Binding a mixed aromatic and charged surface on a polyketide cyclase family protein

The site posed three chemical problems at once: exposed aromatic rings to be covered, charged side chains lying close beside them, and a strand edge with backbone groups available for hydrogen bonding. It belonged to an actinomycete protein of the polyketide cyclase / dehydrase and lipid transport family, and the binder was an 81-residue miniprotein. All structures and binding effects described here were inferred by computation, and none was measured.

Target sequence: MVDSTWICARPAVVAAIVADPANWRRWWPELDLEADELRGDKGVRWTVRPTASGESGSMEIWLEPAFDGVVLHYFLRVDAAGDRPMQRRRQTRLTHFHRRRAKGTFWALADQLDPSRTARIGAPR

Starting binder: MKKVKRVDYFSDYLAKVIMTDDEIFYVLIDENGGEFRMPIFNGEGRYLAEGEYPSDEIDPEKALEEAKEFALKIVEMLANQ

Predicted complex (target, then binder):
């Protein structure tokens, strides 16, 4: 699963936030995360350790400077932790859940870091 | 009045918009649960505005096309200020 969110902030500001472990516990309370690599302004890589809920794998945030801000790329790869594969329908549902939760988190971060973006041009009904 | 001449899509989420006078804009398209945010930049990459499109279309491909069309209307508005 891959997700990308543009944030109107300096890459170093976003990098400091994503590197703070207190944020990881707030954003992903259900994942057992171990940071593999802190990459400064480029982001963070994690191992997703096996849990009793049956998720394990890897996670990454990669920060790409773009326009007058940064694109936050979020990568998540999780699968069944045991030797029994997860059912395809359940895996699809978990992927959708993680994508939507991550997107909500990053939209909220974008709004926090640039409150001027709240002045959006909406579609007429 | 300027119109969109061509749109070059680099992905479903990034477009370069070229106007009839060759003025360039960039558009990002970001989706969450049927709601779209579309930041728009000038050719130098400076933020100009952000579109917001709450699609009630069930078909995700059709909803994406509606959001793209709305973003292009905003680009035309910005180009003709």
């Amino acid at each position: 699963m891959v997700d990308s969110t543009w944030i109107c902030a300096r890459p170093a500001v976003v990098a400091a936030i994503v590197a703070d472990p207190a944020n990881w516990r707030r954003w992903w309370p259900e994942l057992d995360l171990e940071a593999d690599e802190l990459r400064g302004d480029k982001g963070v890589r994690w191992t997703v350790r096996p849990t009793a809920s049956g998720e394990s794998g890897s996670m990454e945030i990669w920060l790409e400077p773009a326009f007058d801000g940064v694109v936050l790329h979020y990568f998540l790869r999780v699968d069944a932790a045991g030797d029994r594969p997860m059912q395809r329908r359940r895996q699809t549902r978990l992927t959708h859940f993680h994508r939507r939760r991550a997107k909500g988190t990053f939209w909220a971060l974008a709004d926090q870091l640039d409150p001027s973006r709240t002045a959006r041009i909406g579609a007429p009904r | 009045m300027k119109k969109v001449k061509r749109v070059d899509y680099f992905s479903d989420y990034l477009a370069k918009v070229i106007m009839t006078d060759d003025e360039i804009f960039y558009v990002l398209i970001d989706e969450n649960g049927g709601e779209f945010r579309m930041p728009i930049f000038n050719g130098e990459g400076r933020y100009l505005a952000e579109g917001e499109y709450p699609s009630d279309e069930i078909d995700p491909e059709k909803a994406l096309e509606e959001a793209k069309e709305f973003a292009l209307k905003i680009v035309e508005m910005l180009a003709n200020q």

In the starting model, the binder's sheet covered the target's Trp6 and Phe67 and reached the helix bearing Lys103, Trp107 and Asp111. The binder's fifth strand paired with the target strand around Ile121. Each step was judged against the parent sequence, meaning the best design up to that point.

The first step put aspartate in place of Arg37, on the binder's fourth strand, and the predicted effect was strongly negative. The arginine had rested against the target's Trp107 and formed a salt bridge with Asp111, despite the nearby positive charge of Arg120. The variant could not be placed reliably on the target. Aspartate probably gave up the ring contact while bringing a like charge toward Asp111.

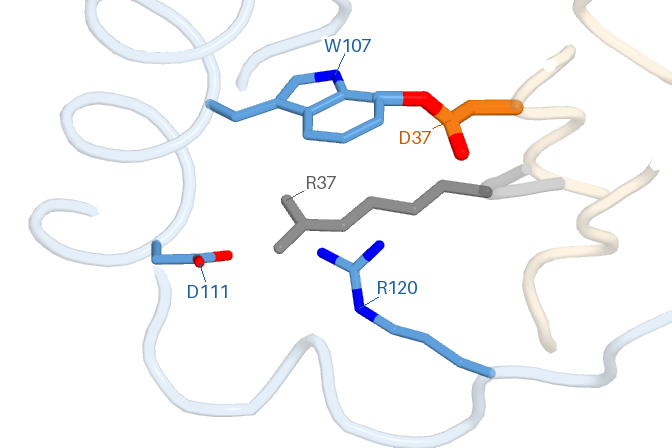
Aspartate in place of Arg37, near Trp107, Asp111 and Arg120, with the old side chain gray, the new one orange and target residues blue. The close-ups each come from a single predicted structure, whose polar contacts are dashed; the text goes by what most predictions agree on, which may be fewer bonds.

Valine in place of Arg37, together with methionine in place of Tyr53 on the fifth strand, gave a large predicted loss. The tyrosine had lain against the target's Ala123, and the model left the new contacts uncertain. Valine cannot form the arginine's salt bridge, which may explain the result, although the methionine could also have contributed.

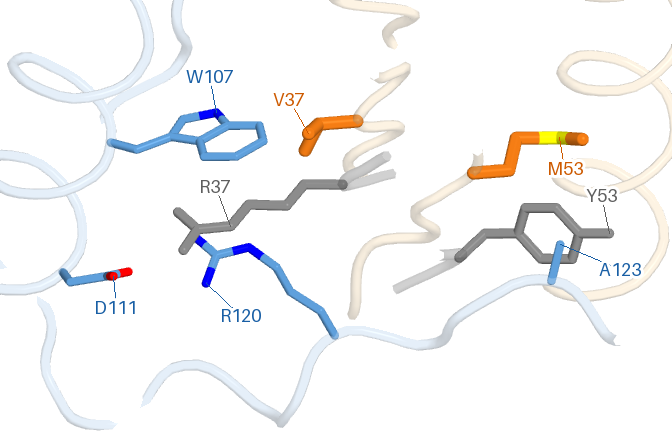
Valine in place of Arg37 and methionine in place of Tyr53, with target Trp107, Asp111, Arg120 and Ala123.

With isoleucine in place of Asn32 and tryptophan in place of Gly45, the binder was predicted to bind far more weakly. The asparagine, on the third strand, had touched the target's Lys103 and Trp107, and the loop glycine had shared a backbone hydrogen bond with its Asp68. No dependable binding geometry emerged. A bulky residue may have distorted the loop, but the two effects could not be separated.

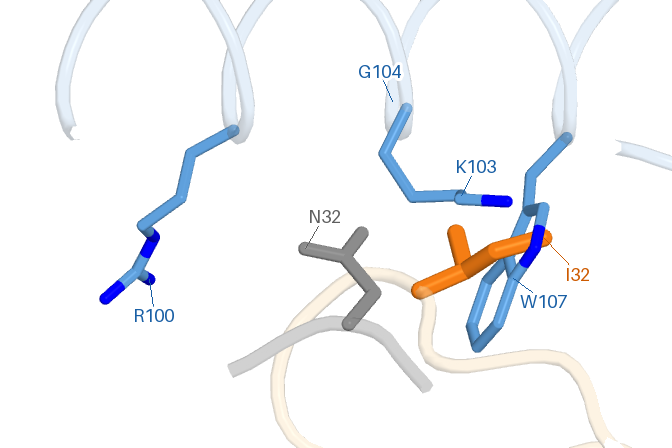
Isoleucine in place of Asn32, overlaid on the parent's pose, with target Arg100, Lys103, Gly104 and Trp107.

Tryptophan in place of Phe41 and isoleucine in place of Glu52 were, as a pair, strongly disfavored by the calculation. The fourth-strand phenylalanine had covered the target's Trp6 and Phe67, while the fifth-strand glutamate had lain along its Arg120 and paired through the backbone with Ile121 and Ala123. The variant's position was too uncertain to show which substitution did the harm.

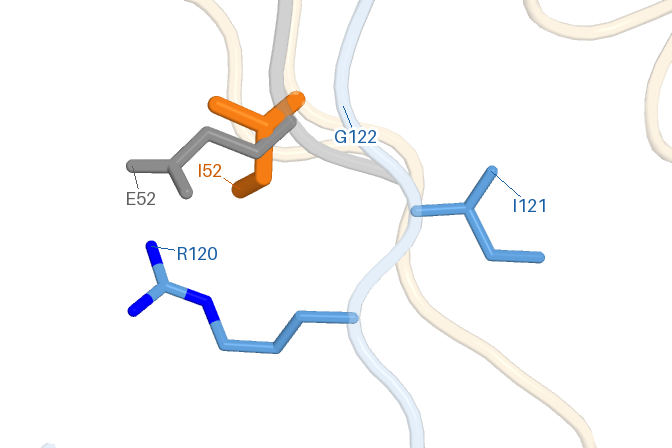
Isoleucine in place of Glu52, with target Arg120, Ile121 and Gly122.

The next step put aspartate in place of Gly33 and histidine in place of Arg37, and the modelled interaction became much weaker. The glycine, in a loop, had only grazed the target's Arg100, and neither new residue could be located with confidence. Histidine, shorter than arginine and mostly uncharged, was probably a poor partner for the target's Asp111, though the loop change may also have mattered. The starting binder remained the parent sequence.

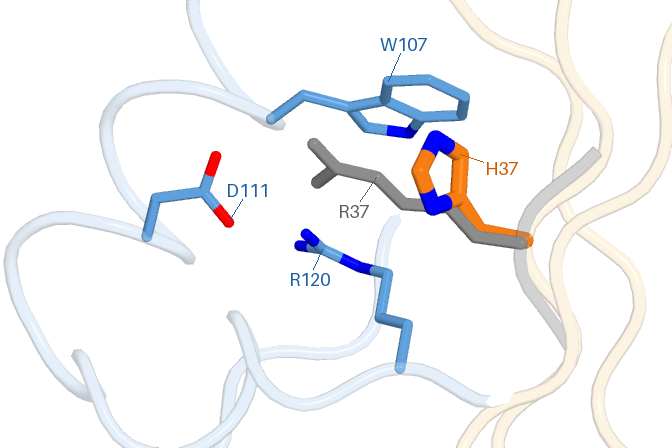
Histidine in place of Arg37, overlaid on the parent's pose, with target Trp107, Asp111 and Arg120.

Leucine in place of Asn32 brought a predicted gain. It kept the contacts with the target's Lys103 and Trp107 and added one with Arg100. Lysine and arginine carry their charges on long hydrocarbon stems, which, beside an indole ring, plausibly suited leucine better than a small polar amide. Elsewhere, the binder's Glu50 gained a backbone hydrogen bond to the target's Ala119 and stopped resting against Arg120. This variant became the parent sequence.

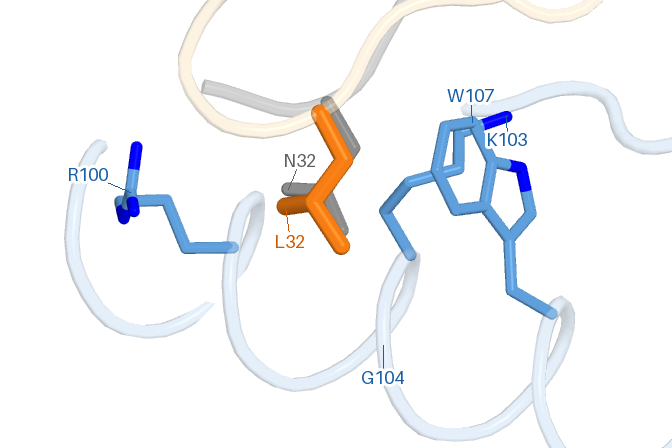
Leucine in place of Asn32, with target Arg100, Lys103, Gly104 and Trp107.

A variant with lysine in place of Arg46 and leucine in place of Glu50 was predicted to bind more tightly. At loop position 46, either residue merely brushed the target's Asp68. On the fifth strand, Leu50 preserved the backbone hydrogen bonds to the target's Ala119 and Ile121 and settled against Arg120. That added packing seemed the likelier cause, but neither substitution was tested alone. Both were carried forward with Leu32.

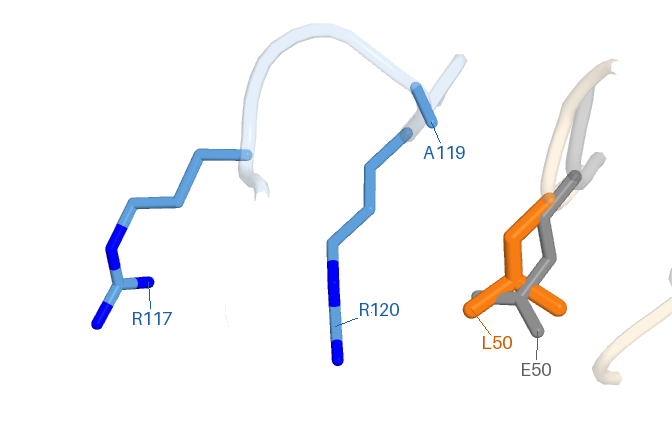
Leucine in place of Glu50, with target Arg117, Ala119 and Arg120.

Tyrosine in place of Leu32 left the modelled interaction about the same. The ring met the target's Arg100, Lys103 and Trp107, as leucine had, and also reached Gly104, while the binder's Asp30 lost its packing against Lys103. These changes may have offset each other, and leucine was retained.

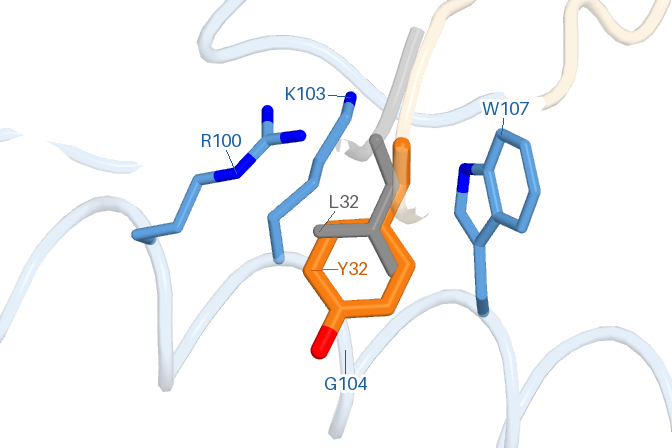
Tyrosine in place of Leu32, with target Arg100, Lys103, Gly104 and Trp107.

For isoleucine in place of Leu48, combined with leucine in place of Phe70, the predicted effect was negative. Position 48, on the fifth strand, lost a marginal contact with the target's Ala119. From the binder's helix, Phe70 had covered the target's Ile121, Gly122 and Ala123, whereas leucine exchanged Ile121 for Pro124. Ala123 also lost its backbone hydrogen bond with the binder's Glu52 and its contact with Tyr53. The strand pairing appeared to have loosened at one end, and neither substitution was kept.

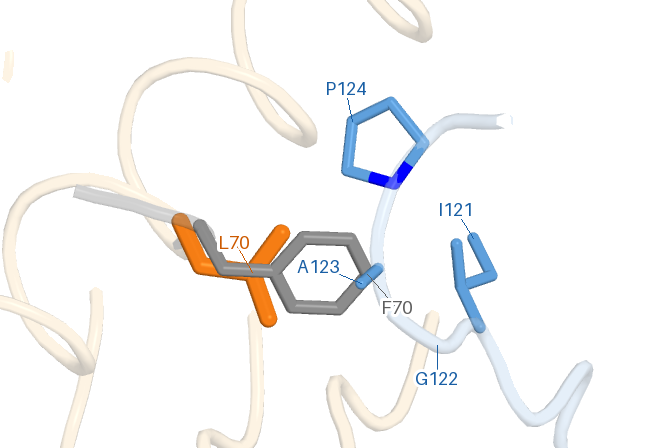
Leucine in place of Phe70, with target Ile121, Gly122, Ala123 and Pro124.

Tryptophan in place of Arg37 produced a large predicted loss. The new ring still lay against the target's Trp107, but the salt bridge to Asp111 was gone. Together with the earlier replacements, this rejected variant suggested that covering Trp107 was not enough and that the position needed a positive charge within reach of Asp111.

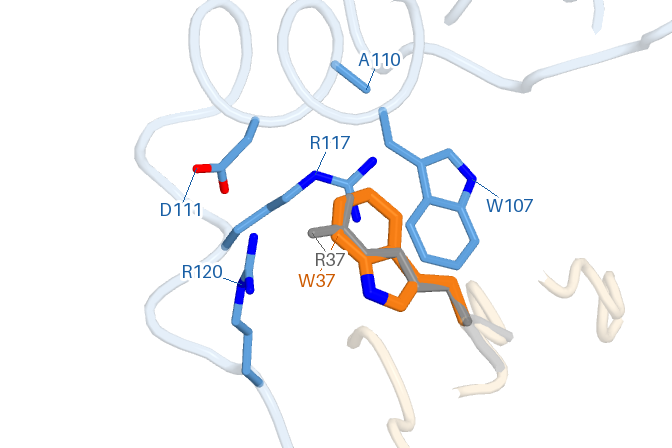
Tryptophan in place of Arg37, with target Trp107, Ala110, Asp111, Arg117 and Arg120.

Glutamate in place of Asp30, on the third strand, was essentially neutral in the calculation. Like aspartate, it formed a salt bridge with the target's Lys103 and a hydrogen bond with Trp107. It also reached Thr5 and the backbone of Trp6, while the binder's Glu31 gained a salt bridge and a hydrogen bond with the target's Arg99. The contacts did not explain why these additions brought no advantage. Aspartate stayed.

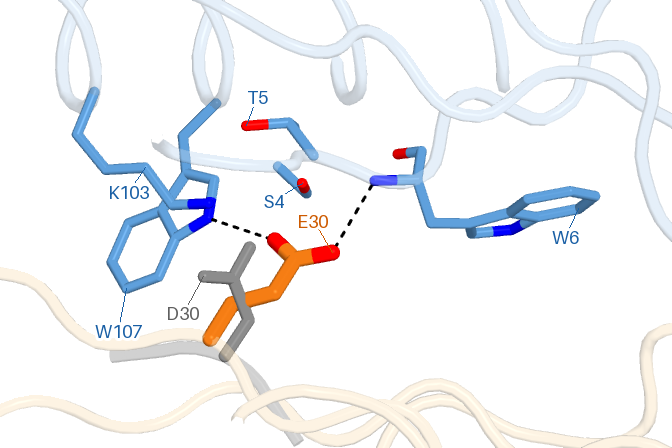
Glutamate in place of Asp30, with target Ser4, Thr5, Trp6, Lys103 and Trp107.

Isoleucine in place of Leu28 made no appreciable difference to predicted binding. Both isomers reached from the third strand to the target's Trp6 and Phe67, suggesting that this aromatic patch was indifferent to where the side chain branched. The parent sequence was unchanged.

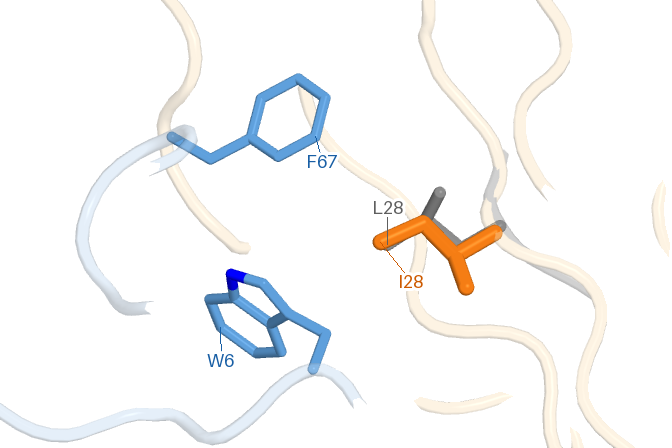
Isoleucine in place of Leu28, with target Trp6 and Phe67.

With methionine in place of Phe41, the binder was predicted to bind about as tightly as before. The flexible thioether took over the ring's contacts with the target's Trp6 and Phe67, although the binder's Glu35 no longer touched Trp107 on the target helix. An aromatic ring therefore seemed dispensable at position 41, but phenylalanine remained in the parent sequence.

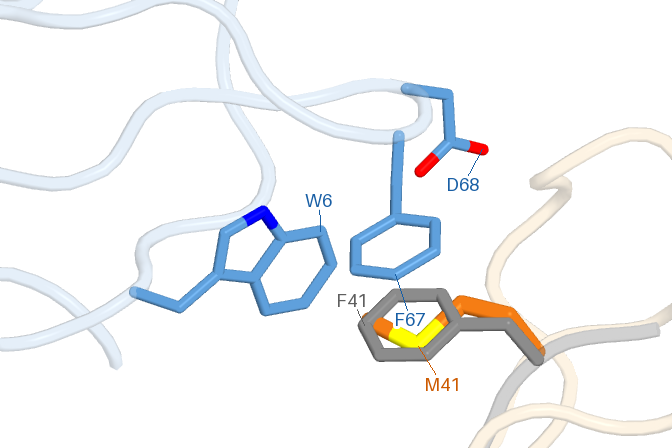
Methionine in place of Phe41, with target Trp6, Phe67 and Asp68.

Glutamine in place of Gly51, on the fifth strand, weakened the modelled interaction. Glycine had scarcely met the target's Ile121, whereas glutamine pressed against it and hydrogen bonded to its backbone. However, the binder's Phe70 lost contact with both Ile121 and Gly122. The new side chain may have displaced packing worth more than it supplied, and it was not kept.

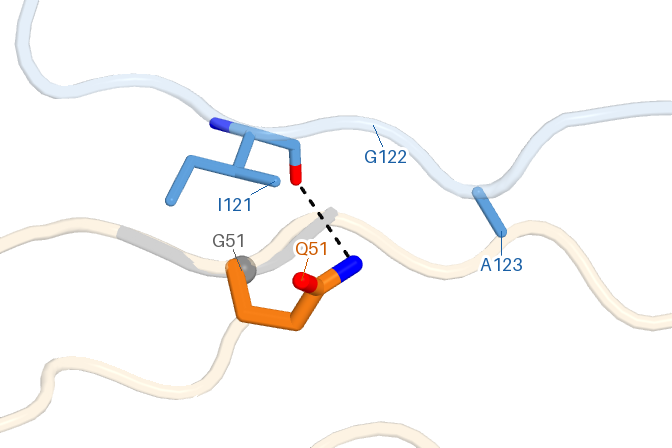
Glutamine in place of Gly51, with target Ile121, Gly122 and Ala123.

Aspartate in place of Glu52 gave neither a predicted gain nor a loss. The shorter acid gave up the packing and salt bridge that glutamate made with the target's Arg120 in this parent, but held both backbone hydrogen bonds, to Ile121 and Ala123. The main chain thus appeared to matter more here than the ion pair. Glutamate was retained.

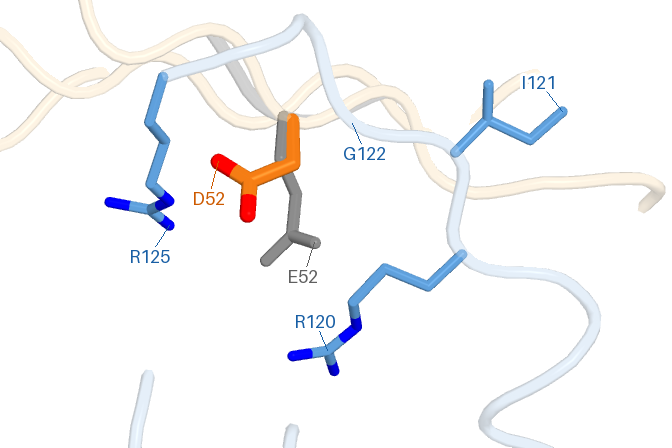
Aspartate in place of Glu52, with target Arg120, Ile121, Gly122 and Arg125.

When tyrosine was put in place of both Leu28 and Leu32, the predicted effect was negligible. Each ring kept the leucine's contacts, with Tyr28 adding the target's Val71 and Tyr32 its Gly104. The binder's Glu31 gained a salt bridge to the target's Arg100, while the binder's Asp30 again lost its packing on Lys103. Both positions seemed to have room for a ring without needing one, and the leucines stayed.

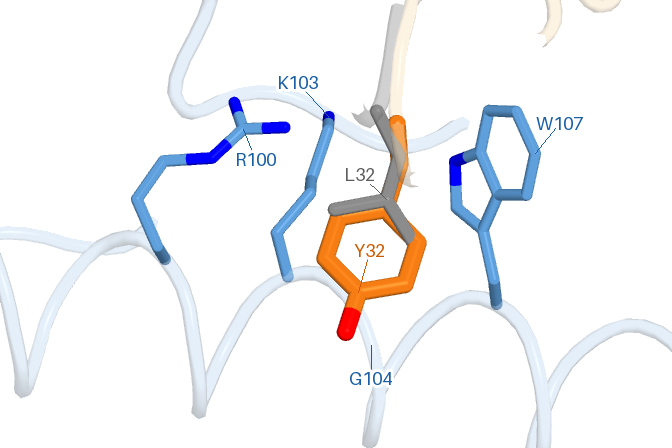
Tyrosine in place of Leu32, with target Arg100, Lys103, Gly104 and Trp107.

Tyrosine in place of Asp30 was heavily disfavored by the calculation. The ring lay against the target's Ser4, Thr5 and Trp6, abandoning the salt bridge to Lys103, the hydrogen bond to Trp107 and the packing on both. Since glutamate had been tolerated, the missing carboxylate was the probable cause, perhaps compounded by the ring's bulk.

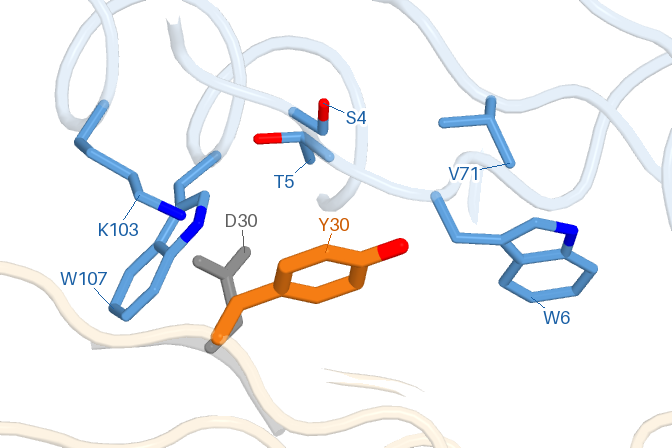
Tyrosine in place of Asp30, with target Ser4, Thr5, Trp6, Val71, Lys103 and Trp107.

The best design overall carried leucine in place of Asn32, lysine in place of Arg46 and leucine in place of Glu50. Its interface was modelled with confidence, and it was predicted to bind far more tightly than the starting binder.

Final binder: MKKVKRVDYFSDYLAKVIMTDDEIFYVLIDELGGEFRMPIFNGEGKYLALGEYPSDEIDPEKALEEAKEFALKIVEMLANQ

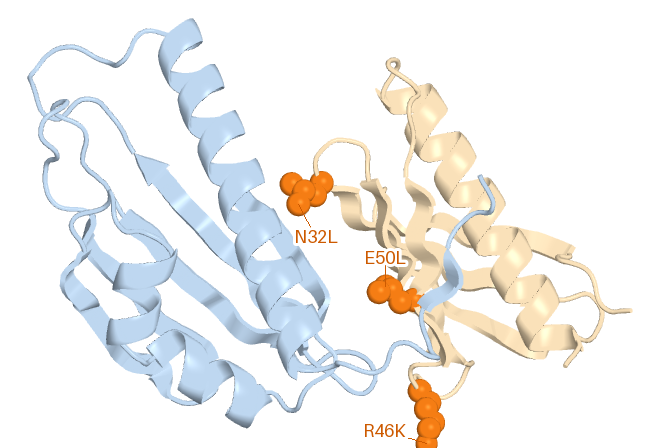
The final complex, with the target pale blue, the binder pale orange and the side chains that differ from the start as orange spheres.

Against the target's helix, the predictions favored two charged anchors on the binder: arginine at position 37, facing Asp111, and aspartate or glutamate at 30, facing Lys103, both also touching Trp107. Beside them, position 32 was best served by leucine or tyrosine. Over the target's Trp6 and Phe67, the calculation accepted several largely nonpolar shapes, with leucine, isoleucine or tyrosine at binder position 28 and phenylalanine or methionine at 41.

Along the target's strand edge, the predictions favored intact backbone pairing through binder positions 50 and 52, with leucine at 50 (tested only alongside Lys46), either acid at 52, and glycine at 51 leaving room for Phe70. The changes they counselled against were replacing Arg37, removing the acid at 30, and adding bulk that drew Phe70 off the target strand. Tryptophan at 41 or 45, isoleucine at 32 or 52 and leucine at 70 also warranted caution, although each was disfavored only as part of a pair.